A binder for the bacteriocin immunity protein of Intestinibaculum porci must cover a largely helical surface on which leucine, valine and alanine are interspersed with serines and charged side chains. The chemical problem is to bury the nonpolar groups without leaving their polar neighbours short of partners. All structures and binding outcomes described here are computational predictions, and none comes from an assay.

Target sequence: MNRKKSVFSFLNQVLDDQSLNPQEYTVIKKCADEIEQGTDINRALLTLKATLSALSVKQELSPSGLSCLSEISRREPSTSVSSMWNFMMKKKKD

Starting binder, a 64-residue minibinder with three helices: SLEEAREWMAILGLNGEEALAFLKRLIDSHEERLKTAGGKIAEALRIVIPDFKSMYRDVERIMN

Modelled complex:
């Protein structure tokens, strides 16, 4: 499964989850739609990570919303964490 | 990357000082939630908190 298809499938699975609140659903749905329409995956996921983070400051994310954010972070870690996650997943990075 | 940090700040409409303050609130609130969390919530928190901290470090580097 290519990266675009894998990410799109993941987002749709999250959108089918019963625990999302309306604000979370809106930002996740927008990300999935943008990817379907050809938006760069890295930019779409970075946008979603930012907007979910902004929601989490206003109120606790739902379990499904937090799980979505954690999976995005796992798949596409930010900068220094990206290097460290690759290191940790491969046991060593030198 | 620094570029991702710049894009992140632009998406949120935050300057460097505002982004650091925002990320500090993110880190603090999620670490507080972790103190009482278990199961899948705790697992998720252990993934997102280091990611927030990495972004914080990158914003600091942009400002310096």
């Amino acid at each position: 499964m290519n990266r675009k298809k894998s990410v799109f499938s993941f987002l749709n699975q999250v959108l089918d989850d019963q625990s999302l609140n309306p604000q979370e659903y809106t930002v996740i749905k927008k990300c999935a739609d943008e990817i379907e329409q050809g938006t760069d995956i890295n930019r779409a996921l970075l946008t979603l990570k930012a907007t979910l983070s902004a929601l989490s400051v206003k109120q606790e994310l739902s379990p499904s919303g937090l799980s979505c954010l954690s999976e995005i972070s796992r798949r596409e870690p930010s900068t220094s964490v990206s290097s460290m996650w690759n290191f940790m997943m491969k046991k060593k990075k030198d | 990357s620094l570029e991702e940090a710049r894009e992140w700040m632009a998406i949120l409409g935050l300057n460097g000082e505002e982004a650091l303050a925002f990320l500090k609130r993110l880190i603090d609130s999620h670490e507080e939630r972790l103190k009482t969390a278990g199961g899948k919530i705790a697992e998720a928190l252990r993934i997102v908190i280091p990611d927030f901290k990495s972004m914080y470090r990158d914003v600091e580097r942009i400002m310096n």

Each variant is compared with the template, the best design up to that point. Target residues are labelled as such, and all others belong to the binder.

## Variant 1: W8R, R33K

W8, in helix 1, rests on target A50. R33, in helix 2, lies against target E60 and hydrogen-bonds to the backbone of target L61. With W8R and R33K, the binder may well bind much less avidly, and both edits are discarded. The pose shifts, R8 meets target L46 and K49, and K33 keeps the glutamate contact without the hydrogen bond. Repulsion between R8 and the target lysine could contribute, as could the missing bond.

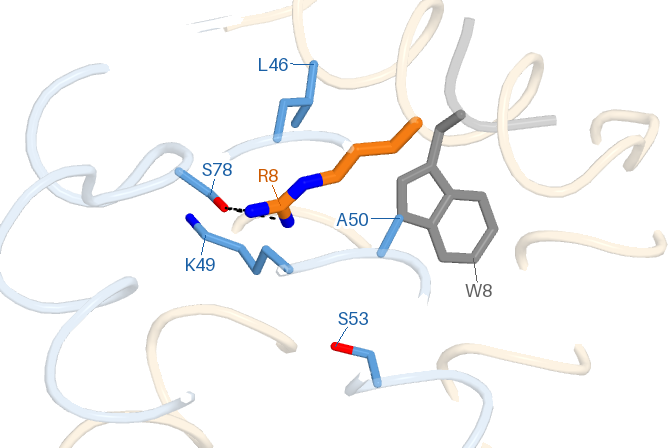
W8R is shown with target L46, K49, A50 and S53, with the old side chain gray, the new one orange and target residues blue, as in the other close-ups. Throughout, dashed lines are the polar contacts of just the one model drawn; the text follows the consensus of the predictions, so the two can differ.

## Variant 2: L26M

L26, in helix 2, contacts target S53 and V57. My guess is that L26M weakens binding, so leucine stays. Methionine reaches the same two residues, while S1 and D51 add contacts with target S78. These contacts do not explain the decline, although a more flexible side chain may cost more to immobilize.

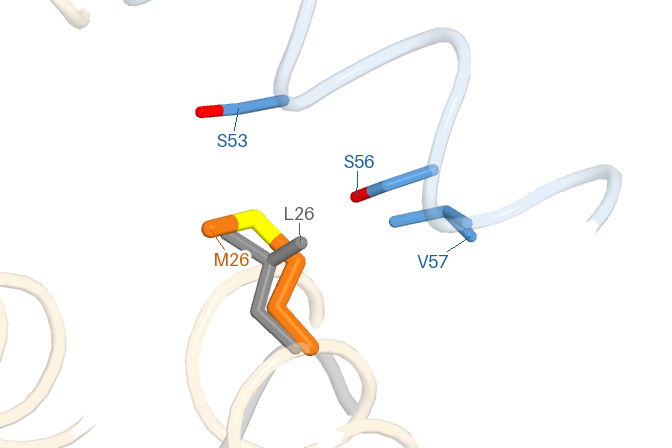
L26M is shown with target S53, S56 and V57.

## Variant 3: W8V, I11F, V48Q, F52Q

In helix 1, W8 touches target A50 and I11 spans target L46, T47 and A50. In helix 3, V48 meets target L69 and S70, and F52 also meets that leucine. In the W8V, I11F, V48Q, F52Q variant, predicted recognition is far poorer than in the template, which is retained. The binder shifts: V8 moves to target R43 and L46, F11 moves to target T47 and T51, and R33 loses its partners. Q48 hydrogen-bonds to the backbone of target L66 and still contacts target L69, which Q52 only grazes. Polar amides probably suit this leucine patch poorly, but no edit is tested alone.

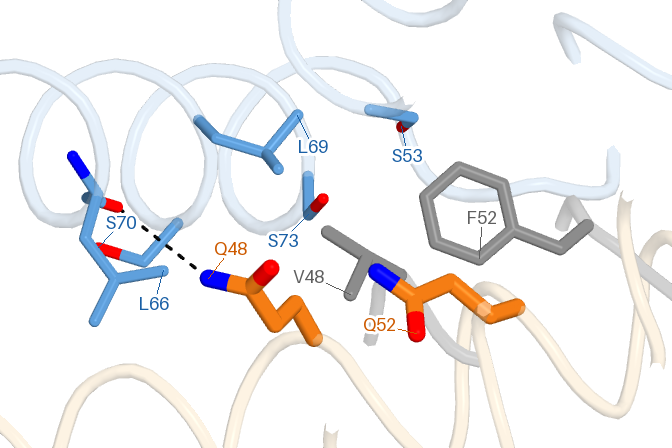
V48Q and F52Q are shown with target S53, L66, L69, S70 and S73.

## Variant 4: V48L

V48 sits against target L69 and S70. With V48L, the binder may well bind about as before, and valine is kept. Leucine additionally reaches target L66 and W8 broadens its contacts, but F52 leaves target L69. The position appears to accept either aliphatic residue, with gains and losses perhaps cancelling.

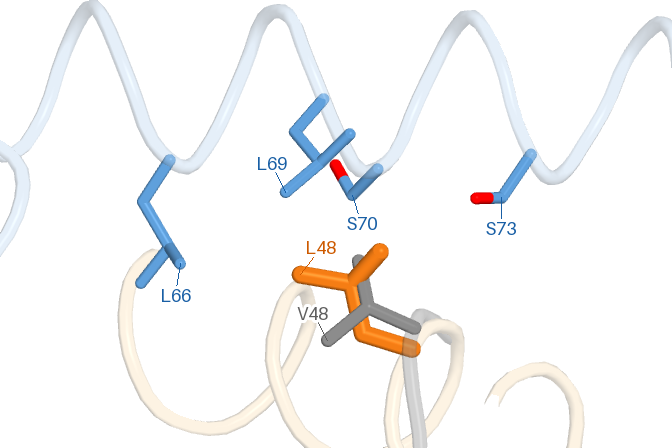
V48L is shown with target L66, L69, S70 and S73.

## Variant 5: A37S, L45A

A37 lies in a loop with no stable target contact, whereas L45, in helix 3, leans on target L66. My guess is that A37S with L45A weakens binding, and neither is adopted. Neither new residue engages the target, and R33 separates from target E60 and L61. Reduced cover of target L66 is a plausible cost, apparently not repaid by added contacts from W8 and R25.

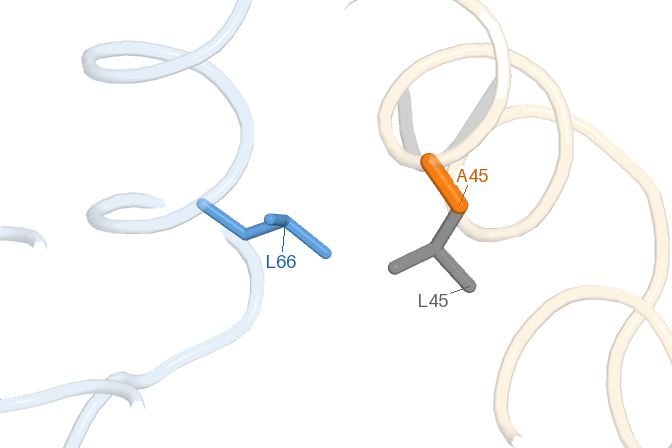
L45A is shown with target L66.

## Variant 6: L12G, D58Y

L12, in helix 1, covers target A50, and D58, in helix 3, just brushes target S80. In the L12G, D58Y variant, computed recognition is poorer than in the template, so the pair is dropped. Y58 finds target T79 and M84, but both G12 and I11 lose contact with target A50. Exposing this alanine may outweigh the new packing, and glycine may also loosen the helix.

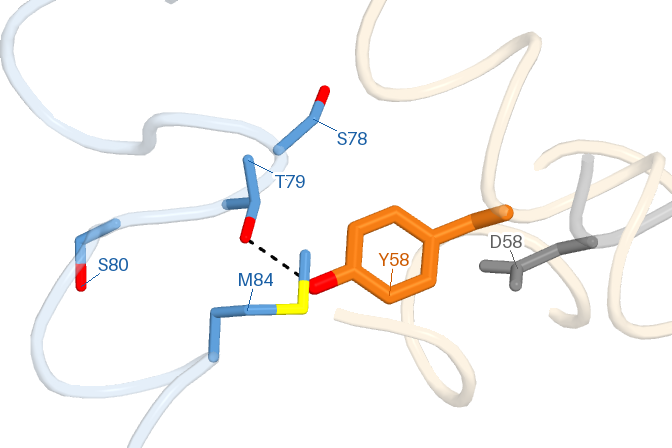
D58Y is shown with target S78, T79, S80 and M84.

## Variant 7: I41V, D51E, F52L, R57P

Within helix 3, I41 touches target P63, F52 touches target L69, and R57 has no steady partner. D51 forms a salt bridge with target K49, contacts target S73 and hydrogen-bonds to target S78. With I41V, D51E, F52L and R57P, the binder may well bind far less avidly, and the template stands. V41 and E51 preserve most of these interactions, while L52 and P57 make none that persist. Proline lacks the amide hydrogen needed within a helix and is a reasonable suspect, though its effect is not isolated.

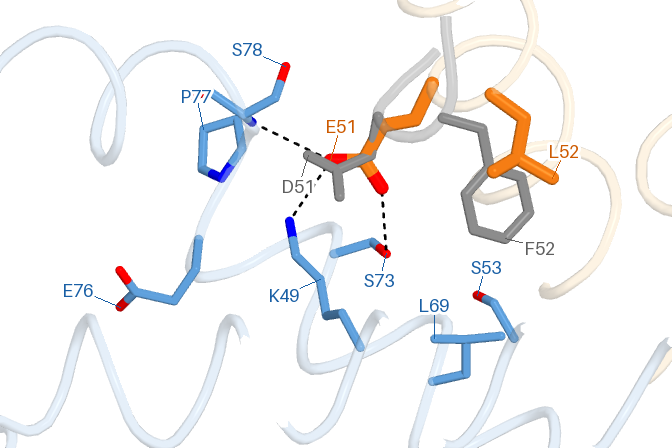
D51E and F52L are shown with target K49, S53, L69, S73, E76, P77 and S78.

## Variant 8: D51Y

D51 ties helix 3 to target K49, S73 and S78, largely through polar interactions. My guess is that D51Y strengthens binding, and this variant becomes the template. In a shifted pose, tyrosine lies against target K49 and S73, while E4 takes over the salt bridge to the lysine. E4 and W8 also gain target L46, and F52 leaves target L69. An aromatic ring can cover the hydrocarbon part of lysine and may be cheaper to bury than a carboxylate.

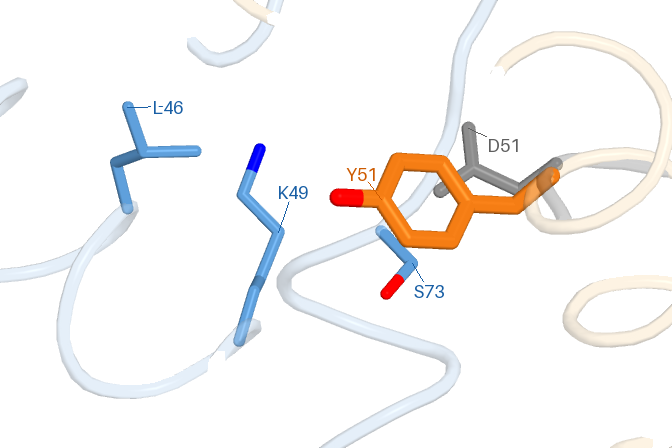
D51Y is shown with target L46, K49 and S73, with the old binder superposed on the new pose.

## Variant 9: I11A

I11 fits against target L46, T47 and A50. In the I11A variant, modelled recognition is poorer than in the template, and isoleucine is retained. Alanine makes only a glancing contact with target A50. Since no other contact changes, lost nonpolar packing is the likely cause.

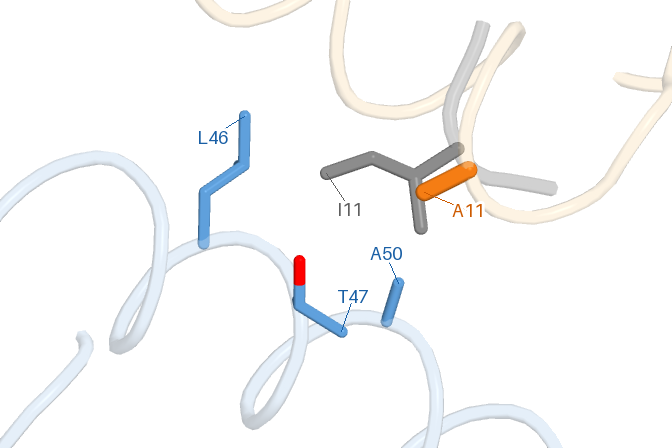
I11A is shown with target L46, T47 and A50.

## Variant 10: R33I

In the current template, R33 packs and forms a salt bridge with target E60, and hydrogen-bonds to the backbone of target L61. With R33I, the binder may well bind much less avidly, so arginine stays. Isoleucine has no lasting contact, although L26 gains target S56 and F52 regains target L69. This single edit suggests that the target loop needs arginine's reach, charge and hydrogen-bond donors, consistent with the earlier lysine variant.

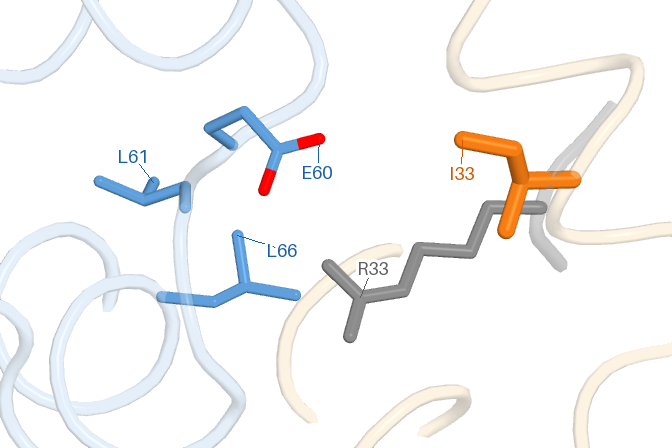
R33I is shown with target E60, L61 and L66.

## Variant 11: A44Q, V48L

A44, in helix 3, abuts target L66, and V48 contacts target L69 and S70. My guess is that A44Q with V48L weakens binding, and the template is unchanged. Q44 adds target S67 and S70, hydrogen-bonding to the former, and L48 keeps valine's partners, but R33 loses its salt bridge. Because V48L alone appears neutral on the earlier template, glutamine is the likelier cause, perhaps by crowding the closely apposed helices.

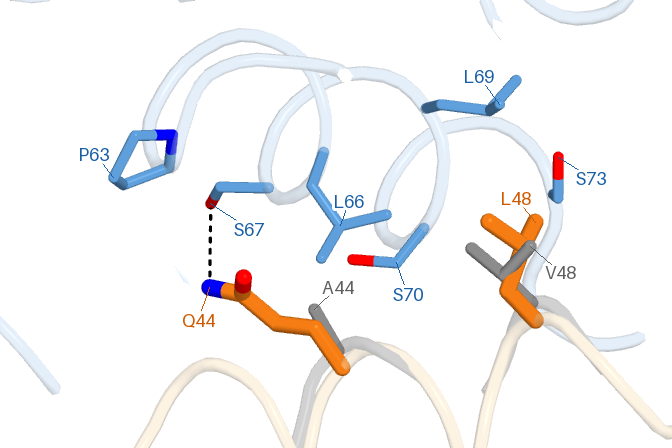
A44Q and V48L are shown with target P63, L66, S67, L69, S70 and S73.

## Variant 12: R33Y, E43W, A44D, F52K

R33 holds target E60 and L61, E43 in helix 3 has no stable contact, A44 meets target L66, and F52 now rests on target S53. In the R33Y, E43W, A44D, F52K variant, predicted recognition is far poorer than in the template, and all four are set aside. Y33 scarcely reaches target L66, W43 finds no partner, and Y51 leaves target K49. D44 and K52 hydrogen-bond to target S70 and S53, respectively. Losing the arginine could explain much of the decline, and new charges near the target leucines may add to it.

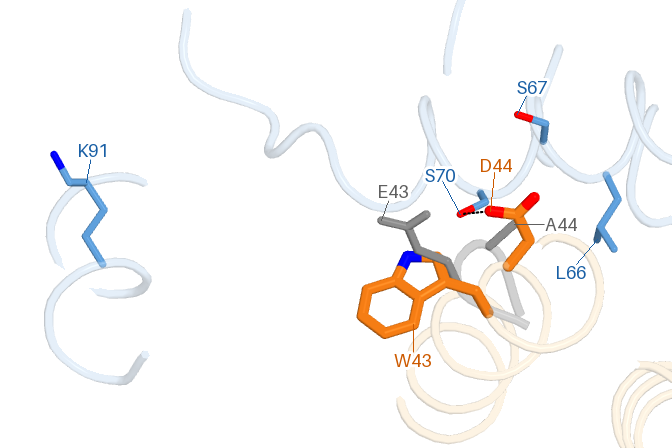
A44D and E43W are shown with target L66, S67, S70 and K91.

## Variant 13: E43D, P50I

E43 and P50 both lie in helix 3 without steady target contacts. With E43D and P50I, the binder may well bind more avidly, and both are carried forward. Neither new residue makes a stable contact in this model, so contacts do not explain the gain. Replacing proline may regularize the helix that presents V48, Y51 and F52, but the two edits are not separated.

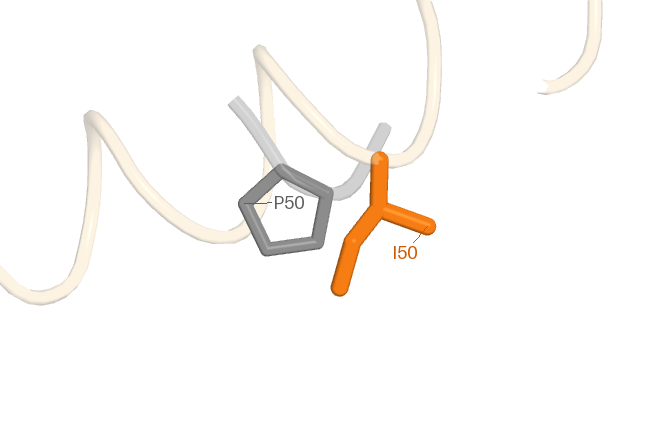
P50I is shown with no target residue near enough to be drawn.

## Variant 14: E4R, W8F, R25A, L26F

In helix 1, E4 contacts target L46 and pairs with target K49, while W8 covers target L46 and A50. In helix 2, R25 skims target V57 and L26 meets target S53 and V57. My guess is that E4R, W8F, R25A and L26F together strengthen binding, and all four enter the template. R4 forms a salt bridge with target E76, F8 keeps tryptophan's partners, A25 sits clear, and F26 spans target S53 and L69. D43 also reaches target W85, and the A44 backbone hydrogen-bonds to target S70. The new charge pair and aromatic packing may both help, but credit belongs to the set.

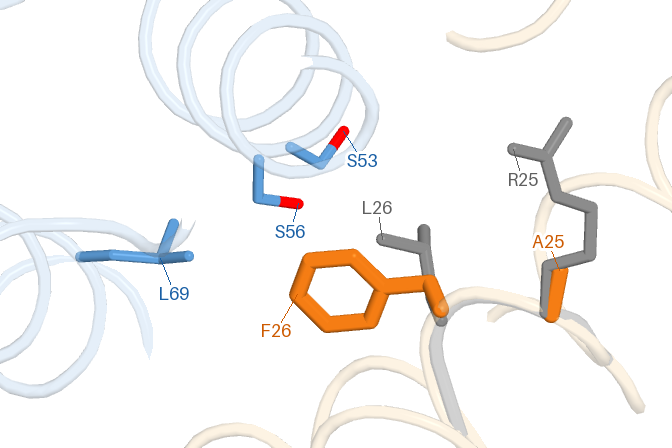
L26F and R25A are shown with target S53, S56 and L69, with the old binder superposed on the new pose.

## Variant 15: F8M, F22N

F8 covers target L46 and A50, and F22, in helix 2, covers target S53, A54 and V57. In the F8M, F22N variant, computed recognition is far poorer than in the template, so both rings are kept. M8 trades target L46 for K49, and N22 retains only a faint contact with target V57. Y51 and D43 also lose their contacts with target E76 and W85, respectively. A small amide probably cannot replace a ring over this mostly nonpolar patch, though methionine may share the cost.

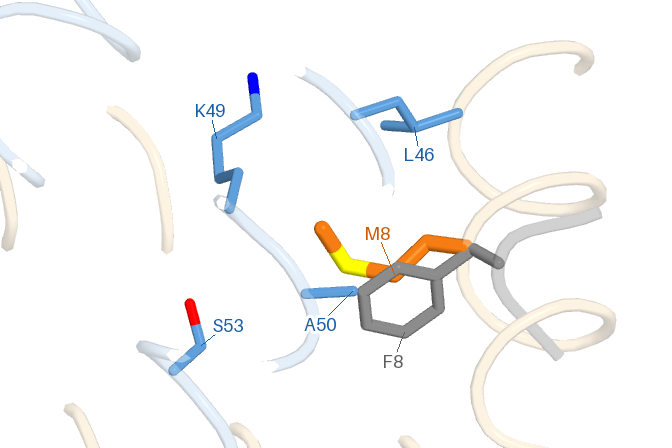
F8M is shown with target L46, K49, A50 and S53.

## Variant 16: R4E, I11D, F26L, D43E

R4 pairs with target E76, I11 contacts target L46, T47 and A50, F26 spans target S53 and L69, and D43 touches target W85. With R4E, I11D, F26L and D43E, the binder may well bind far less avidly, and none is adopted. E4 returns to target L46, and L26 to target S53 and V57. D11 bonds to target R43 and T47 but leaves target L46 and A50, while E43 pairs with target R74. The new salt bridges seem not to repay the lost packing, in line with I11A, although three earlier edits are reversed at the same time.

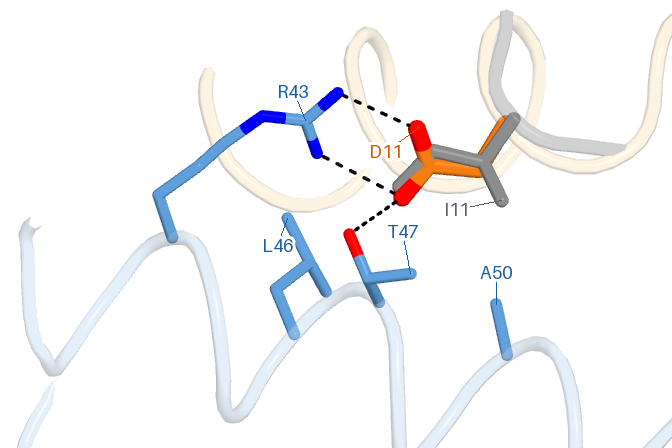
I11D is shown with target R43, L46, T47 and A50.

## Final design and requirements of the site

The best design is variant 14, which carries E4R, W8F, R25A, L26F, E43D, P50I and D51Y. It is predicted to bind far better than the starting binder, and its interface is modelled with confidence.

Final sequence: SLERAREFMAILGLNGEEALAFLKAFIDSHEERLKTAGGKIADALRIVIIYFKSMYRDVERIMN

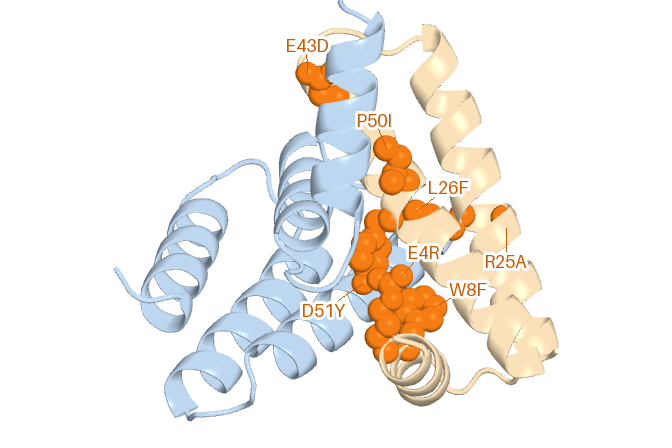
The final complex is shown with the target pale blue, the binder pale orange and the side chains that differ from the start as orange spheres.

The predictions favor broad nonpolar coverage. F8, I11 and L12 cover the patch around target L46 and A50, and F22 and F26 extend across target S53, A54, V57 and L69. Helix 3 meets target P63, L66, L69 and S70 with I41, a small A44, L45, an aliphatic residue at 48 and F52. In the final model, I47 and I50 also reach the target region from V81 to M88.

Among polar interactions, the best supported is arginine at 33, engaging target E60 and the backbone of target L61. Tyrosine is preferred to aspartate at 51, where it finally both packs against and hydrogen-bonds to target K49 and E76. Arginine at 4 complements target E76, although it is never tested alone.

The predictions disfavor replacing R33 or shortening I11. With less certainty, because the edits come in groups, they also argue against trimming L12, F22 or L45, enlarging A44, placing a positive charge at 8 beside target K49, putting proline within helix 3, and exchanging nonpolar packing for extra hydrogen bonds or salt bridges.